The surface that the binder covers is a mostly nonpolar face of a Mg chelatase ChlI subunit from Candidate Phyla bacteria, an enzyme of the chlorophyll pathway. It combines an exposed β-strand, helices lined with leucine, valine and isoleucine, and loops carrying several lysines. The structures and the effects described here are computed by prediction models; none has been tested by experiment.

Target sequence: MPAKIFSAAINGLWARPVEVEVDLSPGLHSFNIVGLPDKAVEESKERVSAAIKNSGATPPGRKNKRLTVNLAPADLKKQGPAYDLPIALGYLLASGQTNFDANGKIFVGELALDGSLRPVKGVIAIGLMAKENGFKTVIVPKINTADGSHRRGELKPTFTAP

Starting binder, 88 residues: QSPSYRIIRDPRSGTITVEAEDPDDAAEAAEQVAEEEEEDDDEEVYTHGLMSLVELLQVPPSERRIVERADGRYVYSPDGVLLGRISQ

Predicted structure:
């Protein structure tokens, strides 16, 4: 069964929903993205594969599986690297490596090769689209350097658990 | 009385999760988060953020433990794993 993850196409002023469908089926190793991807979206194949591997999960290409990613609707241009996150999550769901409820959630994010998440822009547009389309949860990377301790994206954990 | 939405910041993944009961509330929370969007484009990157986000997603809201501290509210899994910090 294909995994379905909602994301957004952002054009600076507003956003429209994009359904990211990820299917993993038996066959020769392949990783295909369809649905009007641009160059940055095609490059997601490399970033997602590396990010999953370097995060300690099983990347695409470890077994005889055909990975197909469809970005719907087909007539909407998809630009930029922010589909990395929904593609990666869809793959993890489709491959059985995780099990979470994606319903009602919007996922937008770029993945670095090491599995870290890069911030996104256009959060207001995403929020307005979520309102218009009934999404209740928006997942966006946003880095907060509360004490200004560094600028390289390393998070210093604050832990007070028992 | 709890707010009608939550903004969860996961220090391991660098993600911000907005959870709301109503789409109108999700839009309001996104406006609050978006005020940080005006910061520069050389944003910091967190190692292994993807799987930390997966850990948060795997724990339904009803199973999360919320711990109040002077500097915020922190979210834990039932197993004691830190999932994020609530800010608002």
């Amino acid at each position: 069964m294909p995994a379905k993850i909602f994301s957004a196409a952002i054009n600076g002023l507003w956003a429209r929903p994009v359904e990211v469908e990820v299917d993993l089926s038996p066959g020769l190793h392949s990783f295909n993205i369809v649905g009007l991807p641009d160059k940055a979206v095609e490059e997601s194949k490399e970033r997602v594969s590396a990010a999953i591997k370097n995060s300690g999960a099983t990347p695409p290409g470890r077994k005889n599986k055909r990975l197909t990613v469809n970005l719907a609707p087909a007539d909407l241009k998809k630009q930029g690297p922010a589909y990395d996150l929904p593609i990666a999550l869809g793959y993890l769901l489709a491959s059985g490596q995780t099990n979470f409820d994606a319903n009602g959630k919007i996922f937008v994010g770029e993945l670095a090769l090491d599995g870290s998440l890069r911030p996104v822009k256009g959060v207001i547009a995403i929020g307005l689209m979520a309102k218009e389309n009934g999404f209740k949860t928006v997942i966006v990377p946003k880095i907060n350097t509360a004490d200004g301790s560094h600028r390289r994206g390393e998070l210093k954990p604050t832990f007070t658990a028992p | 009385q709890s707010p009608s939405y939550r903004i969860i910041r996961d220090p391991r993944s660098g993600t911000i999760t907005v959870e709301a009961e109503d789409p109108d509330d999700a839009a309001e929370a996104a406006e609050q988060v978006a005020e940080e969007e005006e910061e520069d484009d050389d944003e910091e990157v967190y190692t292994h953020g993807l799987m930390s986000l997966v850990e948060l997603l795997q724990v339904p809201p009803s199973e999360r433990r919320i711990v109040e501290r002077a500097d915020g509210r922190y979210v834990y899994s039932p197993d004691g794993v830190l999932l994020g910090r609530i800010s608002q």

Three parts of the binder meet this surface. Its second strand, from G14 to A20, pairs through the backbone with target residues K136, V138, V140 and K142. Its first helix, from P23 onward, lies over the target helix that contains V123, I124, G127 and K131. Its second helix, from G49 to Q58, places L50, L53 and L57 against a nonpolar patch that includes L85, L89, L92, F100 and F107. The starting binder is the first baseline, and each design is compared with the baseline of its moment.

### Design 1: positions 16, 37 and 57

The replacements are I to E at position 16 on the pairing strand, E to S at position 37 on the first helix, and L to N at position 57 on the second helix. Computed binding goes down sharply, and the baseline stays. In the baseline, I16 pairs with V140 through the backbone and rests on K142, L57 lies against L89, F100, K105 and F107, and E37 has only slight contact with V123 and K142. The model does not place the new binder reliably, so no new contacts can be described. A likely reason is that a charged and a polar side chain replace two nonpolar ones, although the three effects cannot be separated.

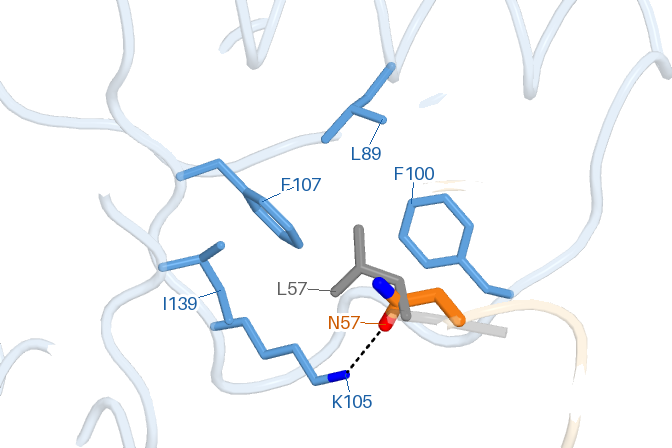
L to N at position 57, with the old side chain in gray, the new one in orange and target residues L89, F100, K105, F107 and I139 in blue. These views use one predicted model apiece and draw its polar contacts as dashes; the description keeps to bonds found in a majority of the models.

### Design 2: position 53

A single replacement, L to N at position 53, falls in the middle of the second helix. It makes a much poorer predicted binder and is not kept. L53 touches L85 and I139 of the target, both nonpolar. With N53 the model again finds no dependable placement. Because nothing else changes, the loss belongs to this position, and it probably reflects a polar amide sitting where the target offers only greasy neighbors.

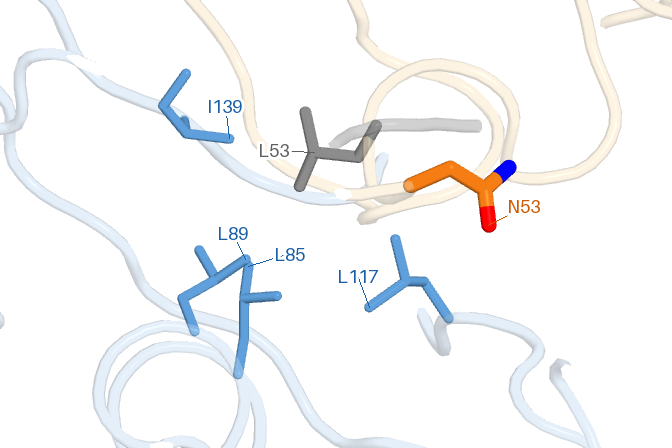
L to N at position 53, laid onto the earlier design's placement, near target residues L85, L89, L117 and I139.

### Design 3: positions 17 and 20

Two strand residues change, T to I at position 17 and A to V at position 20. The result is a better predicted binder, and it becomes the baseline. I17 stays against I139, as T17 was, while V20 keeps the backbone hydrogen bond with K136 and adds side-chain contact with it. The binder also shifts: A26 moves from K136 to A130 and K131, and A27 gains L128, while T15 loses L117 and E21 loses its backbone hydrogen bond to K136. The larger nonpolar side chains may simply cover more of the surface, but the pair cannot be divided.

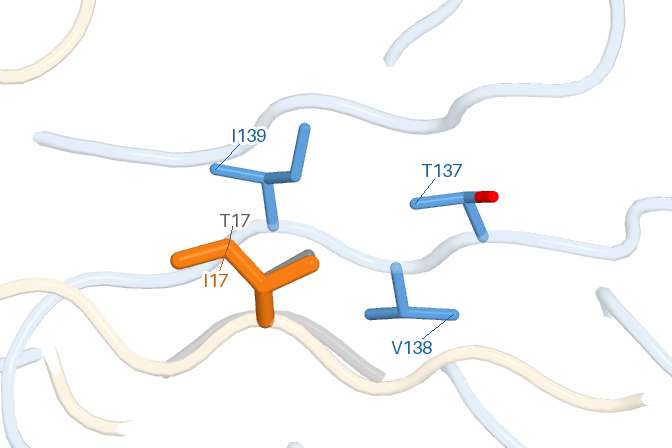
T to I at position 17, beside target residues T137, V138 and I139.

### Design 4: positions 21, 31 and 34

Here E becomes L at position 21, in the loop after the strand, and on the first helix E becomes W at position 31 and A becomes Q at position 34. Computed binding goes down, and the baseline is unchanged. W31 still meets I124, as E31 did. Q34, however, has only loose contact with V123, I124 and P157, where A34 sat firmly on I124. L21 loses the slight contact that E21 had with K136, and P23 gives up F135 and K136 as the binder shifts. One plausible factor is the polar amide of Q34 beside nonpolar I124, though any of the three replacements could contribute.

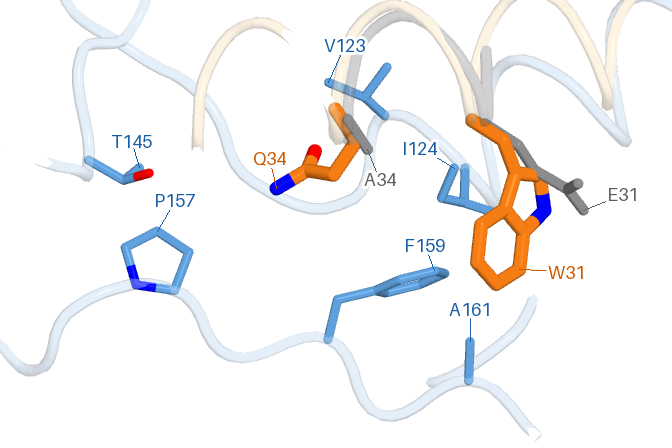
A to Q at position 34 and E to W at position 31, near target residues V123, I124, T145, P157, F159 and A161.

### Design 5: position 15

T to V at position 15, near the start of the pairing strand, is the only replacement. It yields a better predicted binder and is carried forward. The contacts alone do not show why: T15 rests on V140, whereas V15 has light contact with L117, I139, V140 and P141, and L50 loses L111. Since those four neighbors are nonpolar, exchanging a hydroxyl for a methyl group may suit them better.

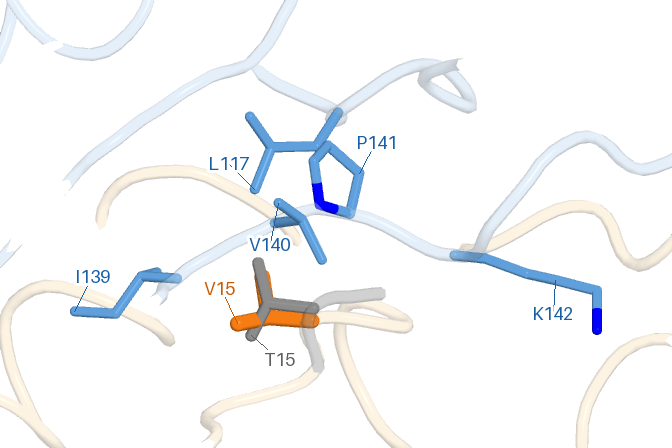
T to V at position 15, among target residues L117, I139, V140, P141 and K142.

### Design 6: position 42

D to E at position 42 lengthens an acidic side chain in the loop between the binder's two helices. Computed binding stays about level, and the baseline remains as it is. D42 has a slight contact with K142, and E42 has no lasting contact with the target. The charge is the same and the original contact was marginal, which fits the lack of effect.

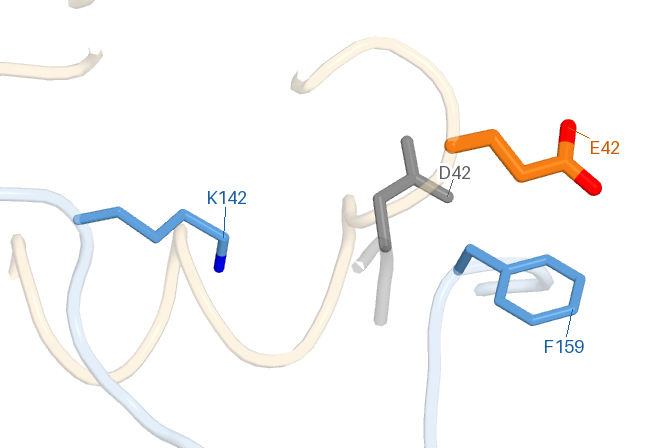
D to E at position 42, near target residues K142 and F159.

### Design 7: positions 19 and 27

The replacements are E to Y at position 19, late in the strand, and A to F at position 27 on the first helix. This is a far poorer predicted binder, so it is set aside. Yet F27 keeps L128 and adds I124, and V33 gains V123. On the other side, Y19 keeps only a slight contact with K136 and loses T137, the binder shifts, and Y46 loses K142. The added contacts plainly do not explain the result; losing the negative charge of E19 near K136 may be part of it.

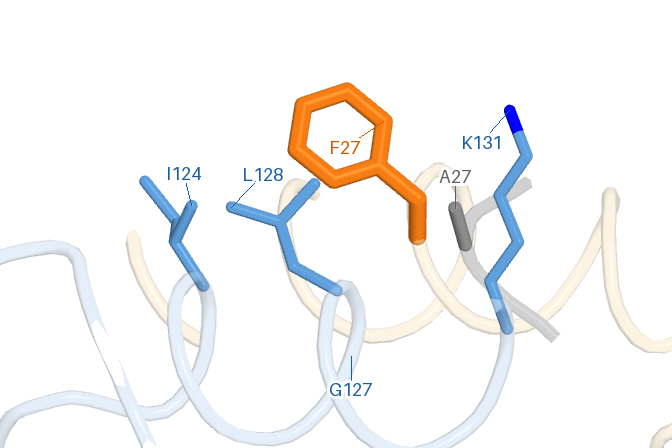
A to F at position 27, near target residues I124, G127, L128 and K131.

### Design 8: position 46

Y to W at position 46 exchanges one aromatic residue for a larger one in the loop just before the second helix. Computed binding falls by a large margin, and Y46 is retained. In the baseline Y46 lies against K142; W46 makes no stable contact with the target, although V15 now meets V140. With one replacement, the loss can be assigned to this position. The bulkier ring system is perhaps not accommodated where tyrosine is.

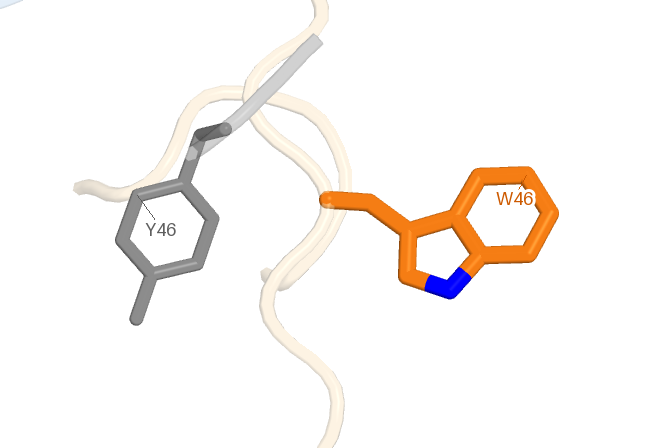
Y to W at position 46, with the old binder laid onto the new placement and no target residue close enough to be drawn.

### Design 9: positions 15, 20 and 54

Two strand positions return to their starting residues, V to T at position 15 and V to A at position 20, while V becomes I at position 54 on the second helix. The combination is a much poorer predicted binder and is not adopted. T15 loses its light contacts with I139 and V140. A20 keeps the backbone hydrogen bond with K136 but not the side-chain contact. I54 moves from T98 to L89. The binder shifts, and A26 loses A130 and K131, while P23 exchanges K136 for K131. Reduced nonpolar surface on the strand is a reasonable explanation, though position 54 changes as well.

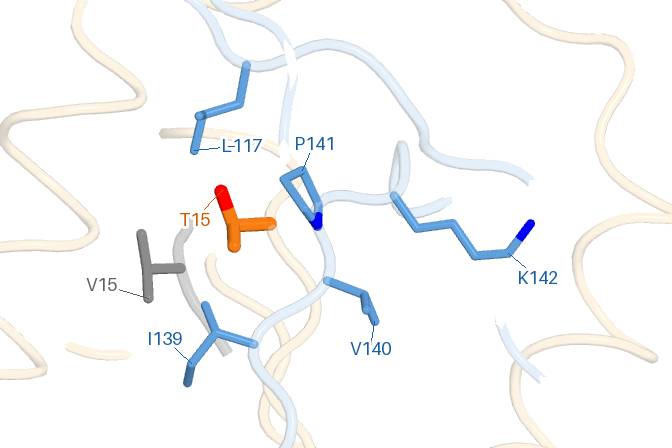
V to T at position 15, among target residues L117, I139, V140, P141 and K142.

### Design 10: positions 18 and 26

V becomes L at position 18, mid-strand, and A becomes S at position 26 on the first helix. Computed binding drops steeply, and the baseline holds. The contacts suggest nothing of the kind: L18 keeps its backbone hydrogen bond with V138 and adds side-chain contact there, while S26 keeps A130 and K131 and gains a side-chain hydrogen bond to the backbone of F135. The loss is therefore unexplained, although the extra size of leucine may be poorly tolerated.

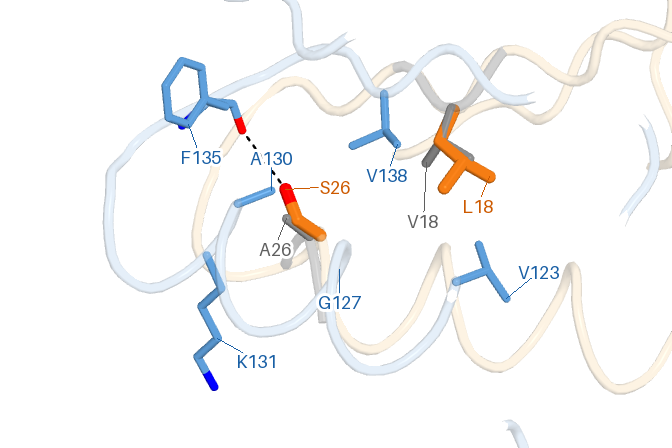
V to L at position 18 and A to S at position 26, near target residues V123, G127, A130, K131, F135 and V138.

### Design 11: positions 15, 18, 30 and 42

Four replacements come together: V to P at position 15 and V to A at position 18 on the strand, A to G at position 30 on the first helix, and D to S at position 42 in the loop. The design is a far poorer predicted binder and goes no further. P15 touches L117, but the backbone hydrogen bonds from G14 to K142 and from position 18 to V138 both disappear. G30 loses V123, S42 loses its slight contact with K142, and the binder shifts. Proline has no backbone N–H to offer, so it may well disturb the strand pairing, but its share cannot be isolated.

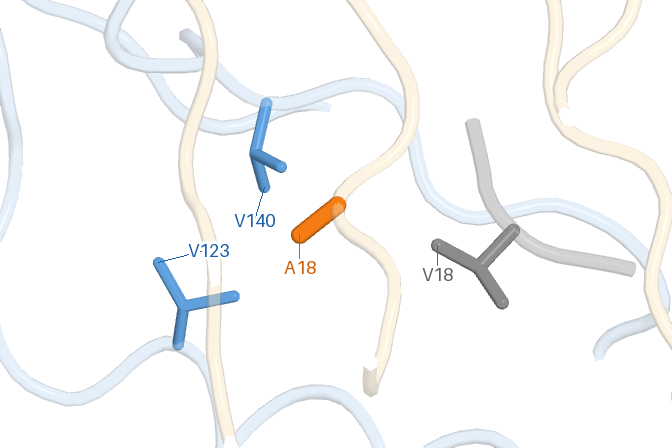
V to A at position 18, with the old binder laid onto the new placement, near target residues V123 and V140.

### Design 12: positions 23, 34 and 51

P becomes R at position 23, where the first helix begins, A becomes F at position 34 further along it, and M becomes T at position 51 on the second helix. Computed binding goes down heavily, and none of the three is kept. Before the change, P23 touches G134, F135 and K136, A34 touches I124, and M51 touches S55. Afterward the model offers no trustworthy placement. R23 would bring positive charge near K136, a probable source of repulsion, but the other two replacements may matter equally.

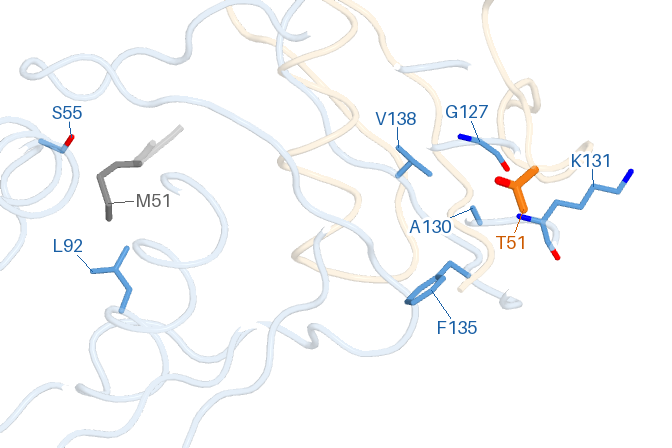
M to T at position 51, laid onto the earlier design's placement, near target residues S55, L92, G127, A130, K131, F135 and V138.

### Design 13: positions 18, 23, 33 and 58

This design combines V to I at position 18 on the strand, P to G at position 23 and V to L at position 33 on the first helix, and Q to N at position 58 on the second. It is a much poorer predicted binder, and the baseline stands. Several contacts actually grow: I18 adds side-chain contact with V138, L33 settles on I143, and N58 keeps its hydrogen bond to T98 while gaining one to the backbone of F100. Against this, G23 has only faint contact with A130, K131, F135 and K136, and Y46 loses K142. Glycine's lack of a side chain may account for some of the loss.

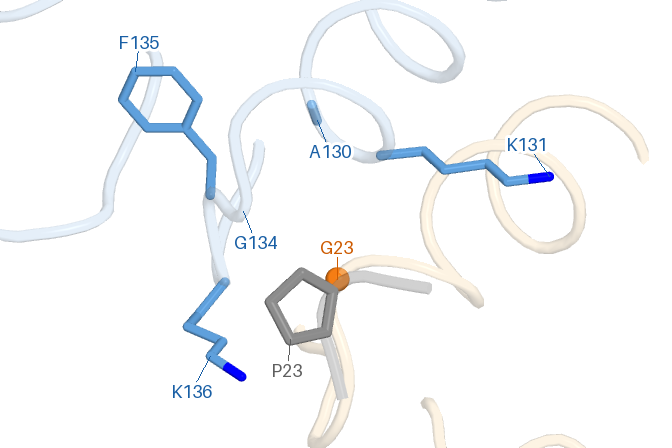
P to G at position 23, near target residues A130, K131, G134, F135 and K136.

### Design 14: positions 30, 40, 51 and 58

The replacements are A to M at position 30 on the first helix, D to A at position 40 in the following loop, and M to S at position 51 and Q to E at position 58 on the second helix. Computed binding goes up, and all four enter the baseline. M30 reaches V123, G127 and V138, where A30 met V123 alone. E58 keeps the hydrogen bond to T98. There are losses too: A40 gives up a salt bridge with K142, S51 only grazes S55, and V54 loses T98. The long nonpolar side chain of M30 may outweigh them, although the four effects are not separated.

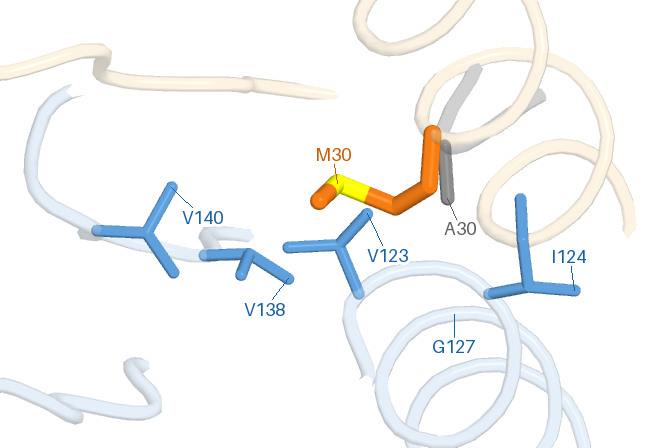
A to M at position 30, among target residues V123, I124, G127, V138 and V140.

### Design 15: positions 34, 54 and 57

A becomes V at position 34 on the first helix, while V becomes I at position 54 and L becomes I at position 57 on the second. Together they give a better predicted binder, which is the new baseline. V34 now rests on I124 and H150, and I54 on L89. I57 keeps L89 and F100 but loses F107, and E38 gains a salt bridge with R151. Added nonpolar bulk at positions 34 and 54 is a plausible cause. The same change at position 54 also occurs in the much poorer design 9, so its effect cannot be read apart from its companions.

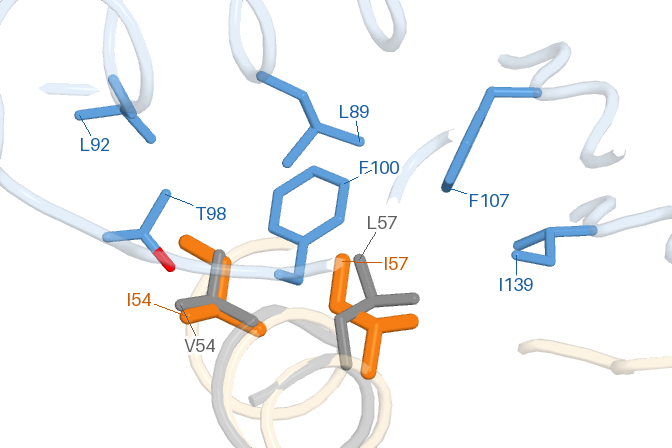
L to I at position 57 and V to I at position 54, near target residues L89, L92, T98, F100, F107 and I139.

### Design 16: positions 13, 21 and 57

S becomes A at position 13, just before the strand, E becomes L at position 21 after it, and I returns to L at position 57. This is a poorer predicted binder, and the baseline is retained. Again the contacts point the other way: A13 lightly touches L117, L21 makes a backbone hydrogen bond to K136, L57 regains F107 and L50 regains L111, with only I54 losing L89. Removing the negative charge of E21 near K136 is one possible reason, but the contacts do not settle it.

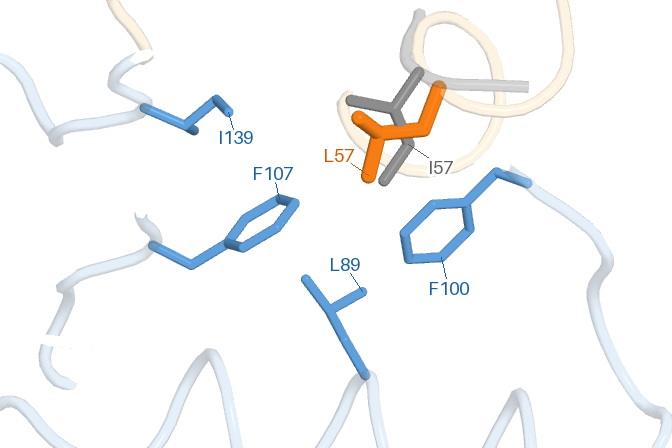
I to L at position 57, near target residues L89, F100, F107 and I139.

### The best design and what the target favors

The best design overall is the one reached with V34, I54 and I57, and its computed binding is far above that of the starting binder.

Final binder sequence: QSPSYRIIRDPRSGVIIVEVEDPDDAAEAMEQVVEEEEEADDEEVYTHGLSSLIELIEVPPSERRIVERADGRYVYSPDGVLLGRISQ

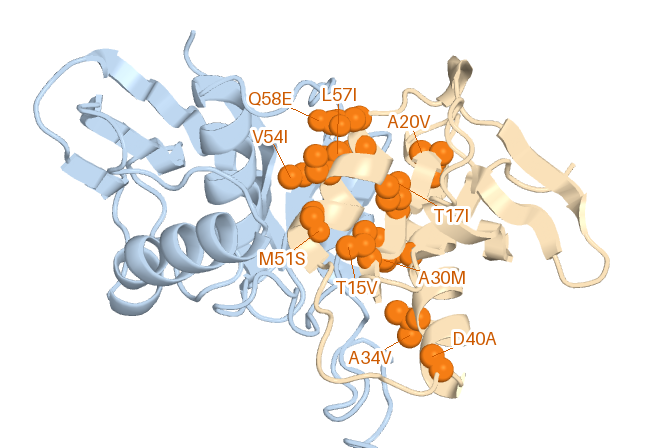
The whole final complex, with the target in pale blue, the binder in pale orange and the side chains that differ from the start as orange spheres.

The predictions favor a binder whose strand, through positions 14, 16, 18 and 20, pairs with K142, V140, V138 and K136. Along it, nonpolar side chains suit positions 15, 17 and 20, with the evidence clearest for V15, which was tested alone. V18 is best left in place, since L, A and I all appear there in much poorer designs, though never alone.

On the first helix, the best design carries M30 over V123, G127 and V138, and V34 over I124 and H150. P23 and the small A27 are worth keeping, because the designs that replace them fare far worse, always with other changes present. On the second helix, position 53 needs a nonpolar residue; this is among the firmest lessons, as N53 alone is very costly. Isoleucine at 54 and 57 works in the best design, and E58 retains a hydrogen bond to T98.

Y46 should stay, as tryptophan alone brings a large predicted loss. Acidic residues near the target's lysines and arginine, such as E19, E21 and E38, appear useful, but not every one is essential: D40 is lost within a better design. What the predictions advise against is polar or charged side chains facing the leucine-rich patch, proline within the pairing strand, and judging a replacement by its added contacts alone, since several designs gain contacts and still become poorer predicted binders.